# Tuning a minibinder against Campylobacterales lactoylglutathione lyase

Target, lactoylglutathione lyase from Campylobacterales: MKFHHIGIATKSLKTSLDFVNKNFEVINISEEIFDENQDATLQMIETKDLNIELVTGNVVDKLIKAKTTYYHICYEVEDINEAIDNFKGAIVISEPKPAVLFDNREVAFLMTPLGLVELLNAN

Starting binder: PPGETIEERRDRERNAKMLRALKKLKKQHKRRMKEAKAAGASEAELQALKDETGQTLRNMVLFYGGPMSPDVQEMIREIRALLR

All structures and binding effects here are model predictions, not experimental findings.

## 1. Position 21

Problem: The binder's Ala21, in helix 1, only grazes the target's Ile91 and Ile93. Judge the variant with tryptophan in its place: does predicted binding drop?

Solution: No, it holds about steady, and the starting design remains the current lead. The indole rests on Ile93, but two hydrogen bonds and a contact with the target's Tyr71 disappear elsewhere, perhaps cancelling the gain.

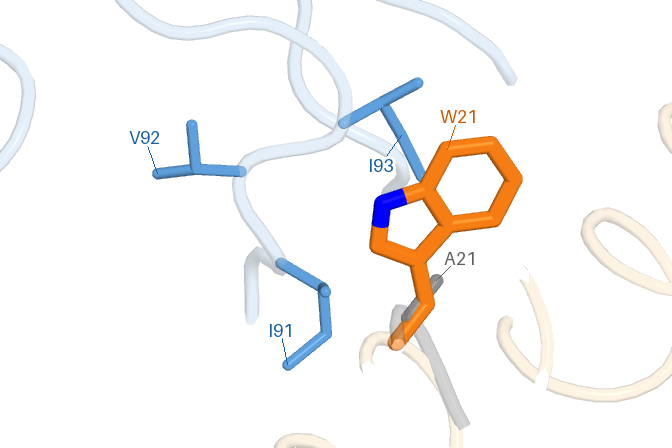
Tryptophan (orange, new) in place of Ala21 (gray, old), with the target's Ile91, Val92 and Ile93 in blue. Throughout, dashed lines are the polar contacts of just the one model drawn; the discussion ignores those that don't recur across predictions.

## 2. Position 59

Problem: The binder's Asn59, in helix 2, lies against the target's Met111 and Gly115 and hydrogen-bonds to the backbone of Thr112 and Pro113. With serine in its place, is the binder predicted to be stronger or weaker?

Solution: Weaker, so the change is dropped. Serine keeps the Met111 contact and the Thr112 bond but loses Gly115 and the Pro113 bond. The longer amide probably bridges this loop in a way one hydroxyl cannot.

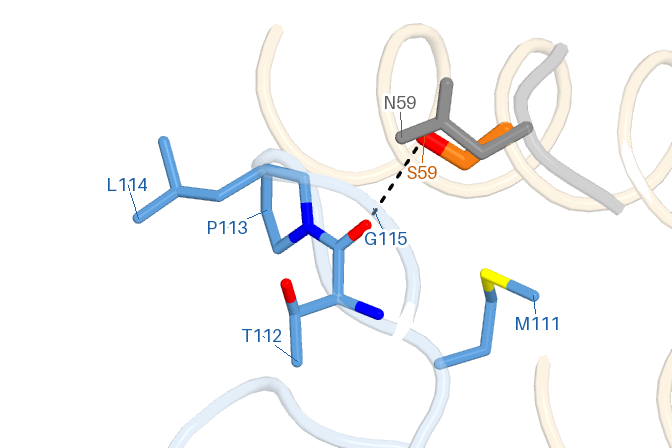
Serine in place of Asn59, beside the target's Met111 to Gly115.

## 3. Position 6

Problem: The binder's Ile6, in helix 1, has no lasting contact with the target. Where does the variant with glutamate in its place land relative to the current lead?

Solution: Above it in predicted binding, and Glu6 is carried forward. Glutamate makes no lasting contact either, and the binder's Gln55 loses a hydrogen bond, so the contacts do not explain the gain. A charged residue may simply suit this part of the helix.

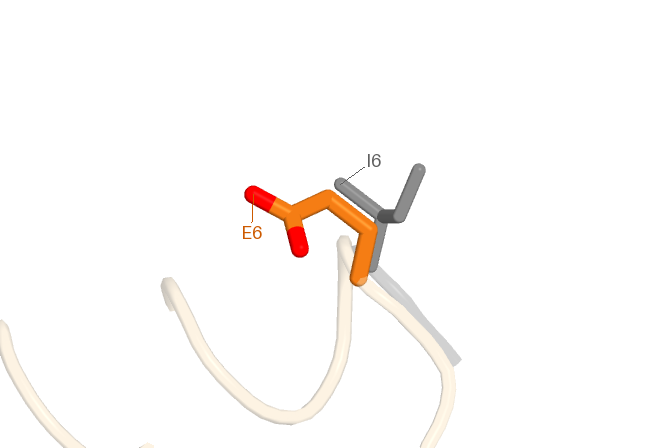
Glutamate in place of Ile6, with no target residue near enough to draw.

## 4. Position 60

Problem: The binder's Met60, in helix 2, nestles against the target's Ile91 and Met111. Will phenylalanine in its place let the binder engage the target more strongly?

Solution: No, far less strongly by prediction, and methionine stays. The ring meets Ile93 instead of the former partners, while the binder's Lys24 and Thr56 also lose contacts. A rigid ring probably cannot follow a surface that flexible methionine fits.

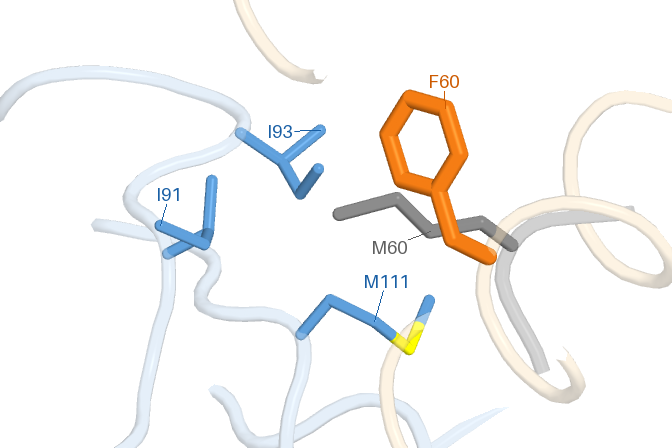
Phenylalanine in place of Met60, with the target's Ile91, Ile93 and Met111.

## 5. Position 64

Problem: The binder's Tyr64, in helix 2, just brushes the target's Lys62 and Ile93. Is predicted binding better with glutamate in its place, or not?

Solution: Not. It is far worse, with no reliable bound arrangement, so tyrosine stays. Such light contacts hardly explain this. The ring may support the binder's fold, or a charge may be unwelcome beside the nonpolar Ile93.

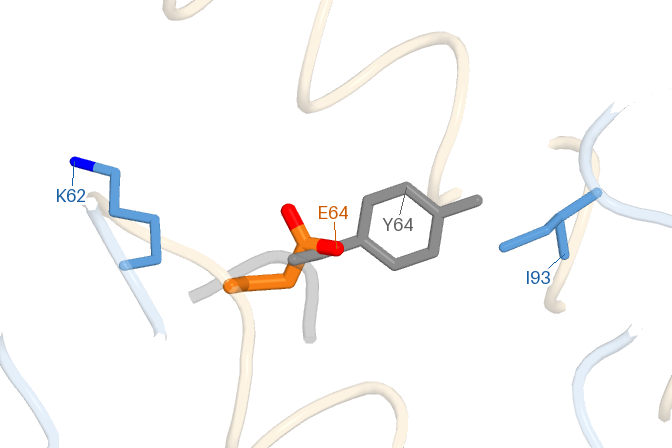
Glutamate in place of Tyr64, overlaid on the earlier pose near the target's Lys62 and Ile93.

## 6. Position 52

Problem: The binder's Glu52, in helix 2, leans on the target's Pro113. How does tyrosine in its place change predicted affinity?

Solution: It probably lowers it, and the current lead stands. Tyrosine keeps Pro113, adds Gly89 and hydrogen-bonds to the backbone of the target's Lys88 and Gly89. These extra contacts do not account for the decline, which may reflect the loss of the negative charge.

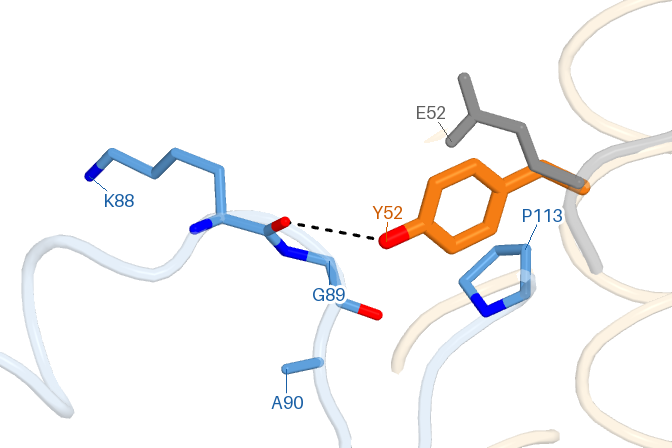
Tyrosine in place of Glu52, with the target's Lys88, Gly89, Ala90 and Pro113.

## 7. Position 56

Problem: The binder's Thr56, in helix 2, sits against the target's Met111 and Thr112. Judge the variant with alanine in its place: does predicted binding drop?

Solution: Yes, it drops sharply, and threonine is retained. The variant cannot be placed on the target with confidence. Threonine's compact, branched shape likely makes a close fit that a lone methyl group leaves unfilled.

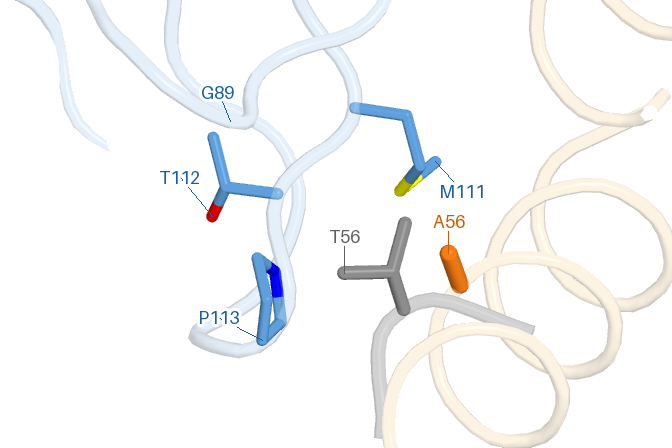
Alanine in place of Thr56, near the target's Met111, Thr112 and Pro113.

## 8. Positions 28 and 56

Problem: This step puts asparagine in place of the binder's Gln28 and tyrosine in place of Thr56. Gln28, in helix 1, touches the target's Gly89 and Ile91 and hydrogen-bonds to the Ala90 backbone, while Thr56 meets Met111 and Thr112. Is the variant predicted to be stronger or weaker than the current lead?

Solution: Much weaker, with no dependable pose, and neither change is kept. Asparagine may fall short of Ala90, and tyrosine may crowd the space threonine fits, but their effects cannot be separated.

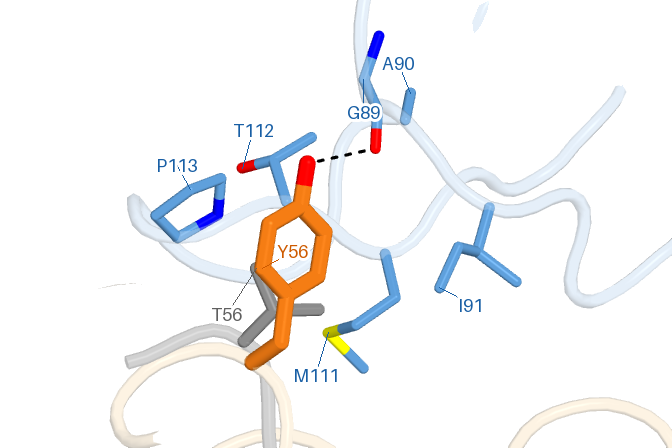
Tyrosine in place of Thr56, with the target's Gly89 to Ile91 and Met111 to Pro113.

## 9. Position 52

Problem: The binder's Glu52 rests on the target's Pro113. Where does the variant with isoleucine in its place land relative to the current lead?

Solution: Far below it in predicted binding, so it is set aside. Isoleucine still touches Pro113, leaving no obvious cause among the contacts. Like tyrosine, it removes a carboxylate, which suggests that charge or polarity matters here.

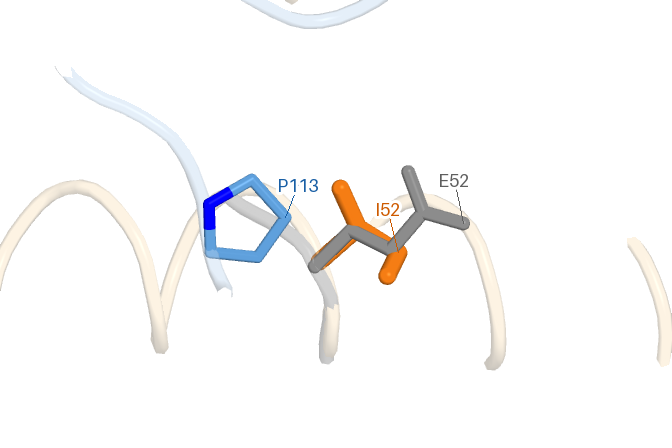
Isoleucine in place of Glu52, beside the target's Pro113.

## 10. Positions 32 and 55

Problem: The binder's Arg32, in helix 1, skims the target's Gly89, and its Gln55, in helix 2, lies on Pro113. Will glutamate in place of Arg32 and methionine in place of Gln55 let the binder engage more strongly?

Solution: No, less strongly by prediction, and both are discarded. The new residues keep the same partners, but the binder's Gln28 loses its bond to the target's Ala90. Reversing a charge one helical turn from Gln28 might disturb it, though either change could be responsible.

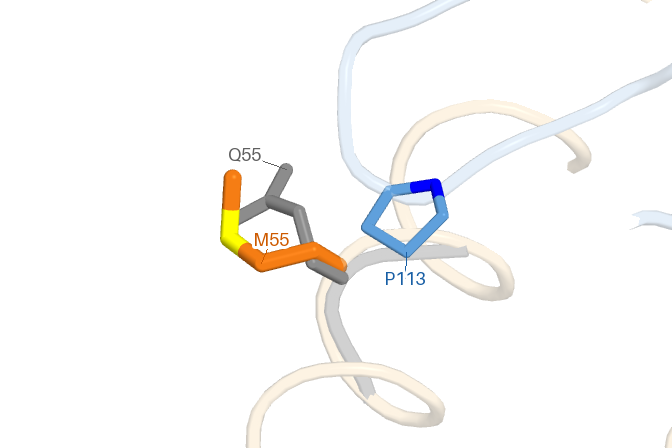
Methionine in place of Gln55, beside the target's Pro113.

## 11. Positions 28 and 62

Problem: The binder's Gln28 meets the target's Gly89, Ala90 and Ile91, and its Leu62, in helix 2, meets the target's Leu63. Is predicted binding better with tyrosine in place of Gln28 and tryptophan in place of Leu62, or not?

Solution: Not. It is worse, and the current lead stands. Tyrosine still touches Gly89 and Ile91 but bonds to the backbone of Gly89 rather than Ala90. Tryptophan leaves Leu63 and only grazes the target's Ala66. Either ring may be too bulky, even though the binder's Lys24 gains a salt bridge to the target's Glu95.

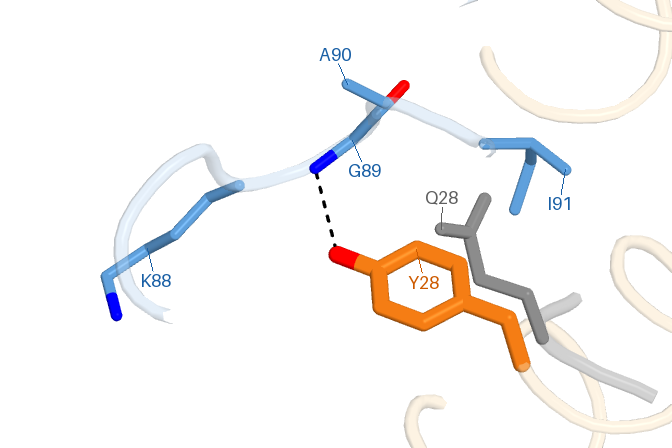
Tyrosine in place of Gln28, with the target's Lys88 to Ile91.

## 12. Position 63

Problem: The binder's Phe63, in helix 2, sits among the target's Tyr71, Ile93, Met111 and Leu116. How does methionine in its place change predicted affinity?

Solution: It probably lowers it greatly, so phenylalanine stays. Methionine keeps Tyr71, Met111 and Leu116 but trades Ile93 for the target's Leu63. This hydrophobic pocket seems to need the breadth and stiffness of a ring.

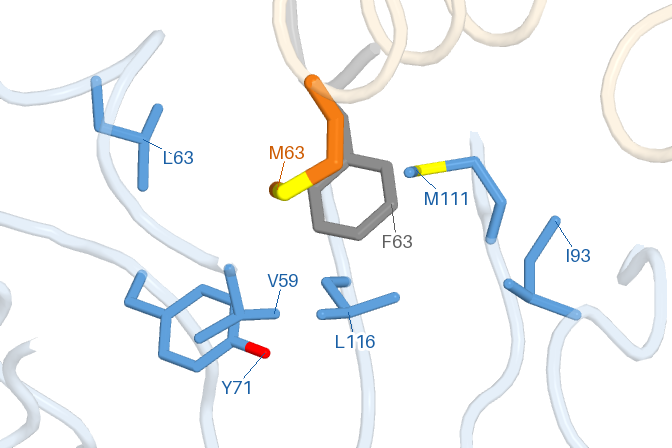
Methionine in place of Phe63, among the target's Leu63, Tyr71, Ile93, Met111 and Leu116.

## 13. Positions 32 and 65

Problem: The binder's Arg32 skims the target's Gly89, and its Gly65, in the loop after helix 2, skims Lys62. Judge the variant with asparagine in place of Arg32 and lysine in place of Gly65: does predicted binding drop?

Solution: Yes, steeply, leaving no trustworthy pose, and neither is adopted. Lysine could repel the target's Lys62 or strain a turn that needs glycine, but the change at position 32 may contribute too.

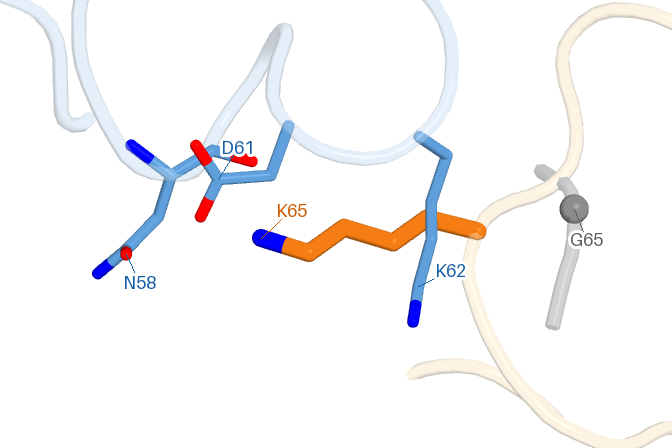
Lysine in place of Gly65, overlaid on the earlier pose near the target's Asn58, Asp61 and Lys62.

## 14. Positions 62 and 63

Problem: The binder's Leu62 touches the target's Leu63, and its Phe63 fills the pocket around Tyr71 and Met111. With histidine in place of Leu62 and alanine in place of Phe63, is the binder predicted to be stronger or weaker?

Solution: Much weaker, with no convincing bound structure, so both are dropped. Emptying the pocket is a plausible cause, in keeping with step 12, although the more polar histidine may also be costly.

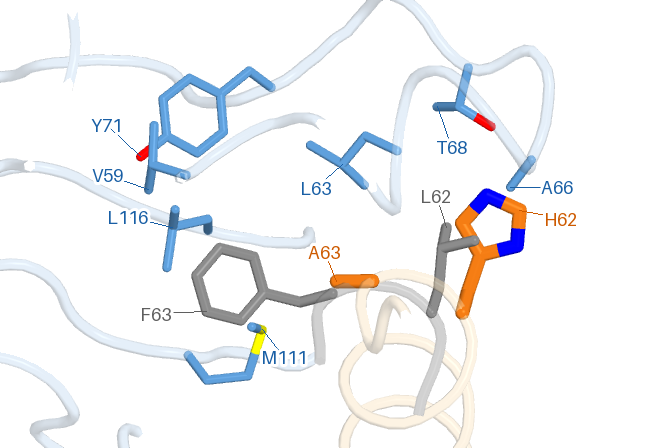
Histidine in place of Leu62 and alanine in place of Phe63, overlaid on the earlier pose near the target's Leu63, Tyr71, Met111 and Leu116.

## 15. Positions 24 and 52

Problem: The binder's Lys24, in helix 1, lies on the target's Ile91 and hydrogen-bonds to the Val92 backbone, while its Glu52 touches Pro113. With alanine in place of Lys24 and aspartate in place of Glu52, where does the variant land relative to the current lead?

Solution: Above it in predicted binding, and both changes are carried forward. Alanine keeps Ile91 without the hydrogen bond, aspartate keeps Pro113, and the binder's Tyr64 settles onto the target's Ile93. Shorter side chains may let the helices seat better while position 52 stays acidic, but neither change can be credited alone.

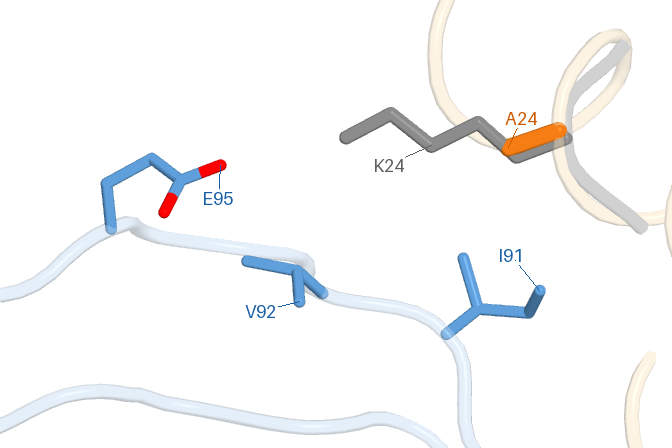
Alanine in place of Lys24, with the target's Ile91, Val92 and Glu95.

## 16. Positions 32 and 55

Problem: The binder's Arg32 grazes the target's Gly89, and its Gln55 leans on Pro113. Will histidine in place of Arg32 and alanine in place of Gln55 let the binder engage more strongly?

Solution: No, less strongly by prediction, and the current lead is kept. Histidine has no lasting contact, while alanine still reaches Pro113. Elsewhere the binder's Ala24 leaves the target's Ile91, and its Lys17 nears the like-charged Lys97 of the target. Helix 1 may have shifted, through either change.

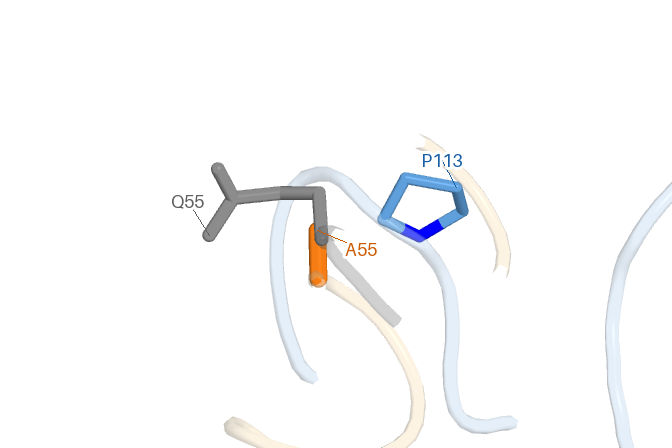
Alanine in place of Gln55, beside the target's Pro113.

## 17. Position 66

Problem: The binder's Gly66, in the loop after helix 2, is only just in reach of the target's Lys62. Is predicted binding better with glutamate in its place, or not?

Solution: Better, yes, and Glu66 joins the current lead. Its backbone hydrogen-bonds to Lys62. The binder's Phe63 gains the target's Leu63 and gives up Leu116, while Tyr64 eases off Ile93. The new bond probably steadies the loop, and a negative charge may suit the nearby lysine, although no salt bridge appears.

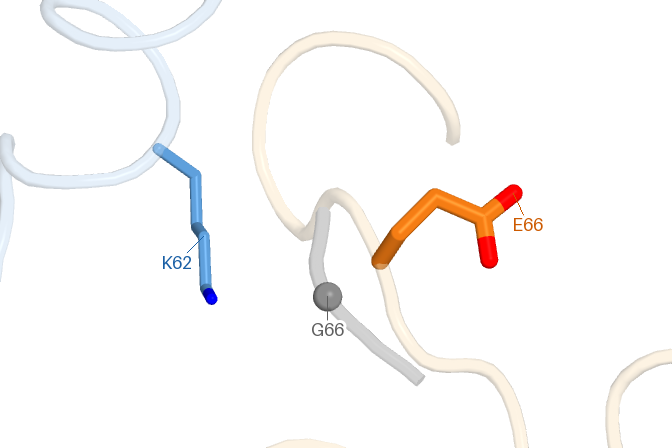
Glutamate in place of Gly66, beside the target's Lys62.

## 18. Position 62

Problem: The binder's Leu62 rests against the target's Leu63. How does phenylalanine in its place change predicted affinity?

Solution: It probably lowers it, so leucine stays. The ring reaches the target's Leu63, Ala66 and Thr68, but the binder's Phe63 loses its hold on Val59 and Leu63. Extra bulk here may unseat that neighbour.

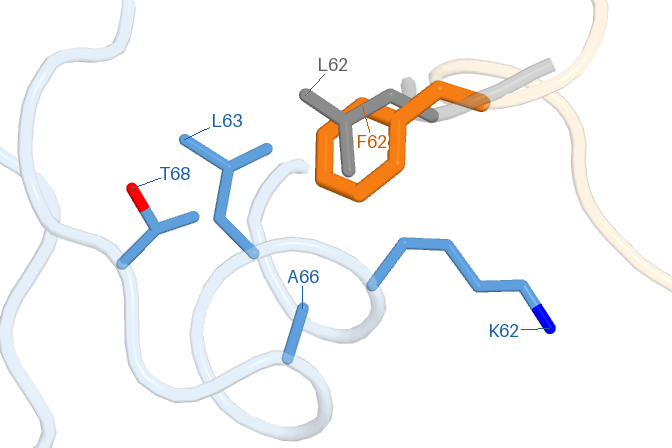
Phenylalanine in place of Leu62, with the target's Lys62, Leu63, Ala66 and Thr68.

## What this target wants

The best design comes from step 17 and carries Glu6, Ala24, Asp52 and Glu66. It is predicted to bind far better than the start, with a confidently modelled interface.

Final binder: PPGETEEERRDRERNAKMLRALKALKKQHKRRMKEAKAAGASEAELQALKDDTGQTLRNMVLFYGEPMSPDVQEMIREIRALLR

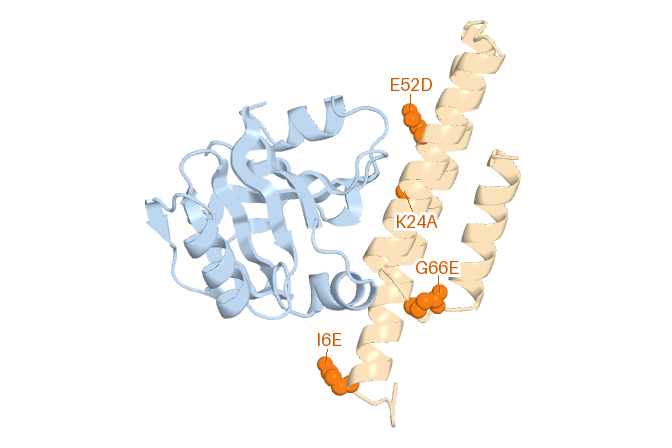
The whole final complex, with the target pale blue, the binder pale orange and the side chains that differ from the start as orange spheres.

The predictions favor an interface built mainly on the binder's helix 2. It needs aromatic Phe63 in the pocket around the target's Tyr71, Ile93 and Met111, flexible Met60 against Ile91 and Met111, and compact Thr56 against Met111 and Thr112. The amide of Asn59 bonds to the target's backbone at Thr112 and Pro113, and Leu62 covers the target's Leu63.

From the binder's helix 1, Ala24, Leu25 and Gln28 cover the target's Ile91, with Gln28 also bonding to Ala90. Around the edge, the predictions favor an acidic residue at binder position 52, glutamate at 66 and the retention of Tyr64, along with glutamate at the distant position 6. The binder's Gln28, Arg32, Gln55 and Gly65 seem worth keeping, though they are changed only in pairs.

The predictions disfavor shrinking the binder's side chains at 56, 59 or 63, placing rings at 60 or 62, and using a hydrophobic residue at 52. Added contacts are a poor guide on their own, since a larger residue can touch more of this target and still lower predicted binding.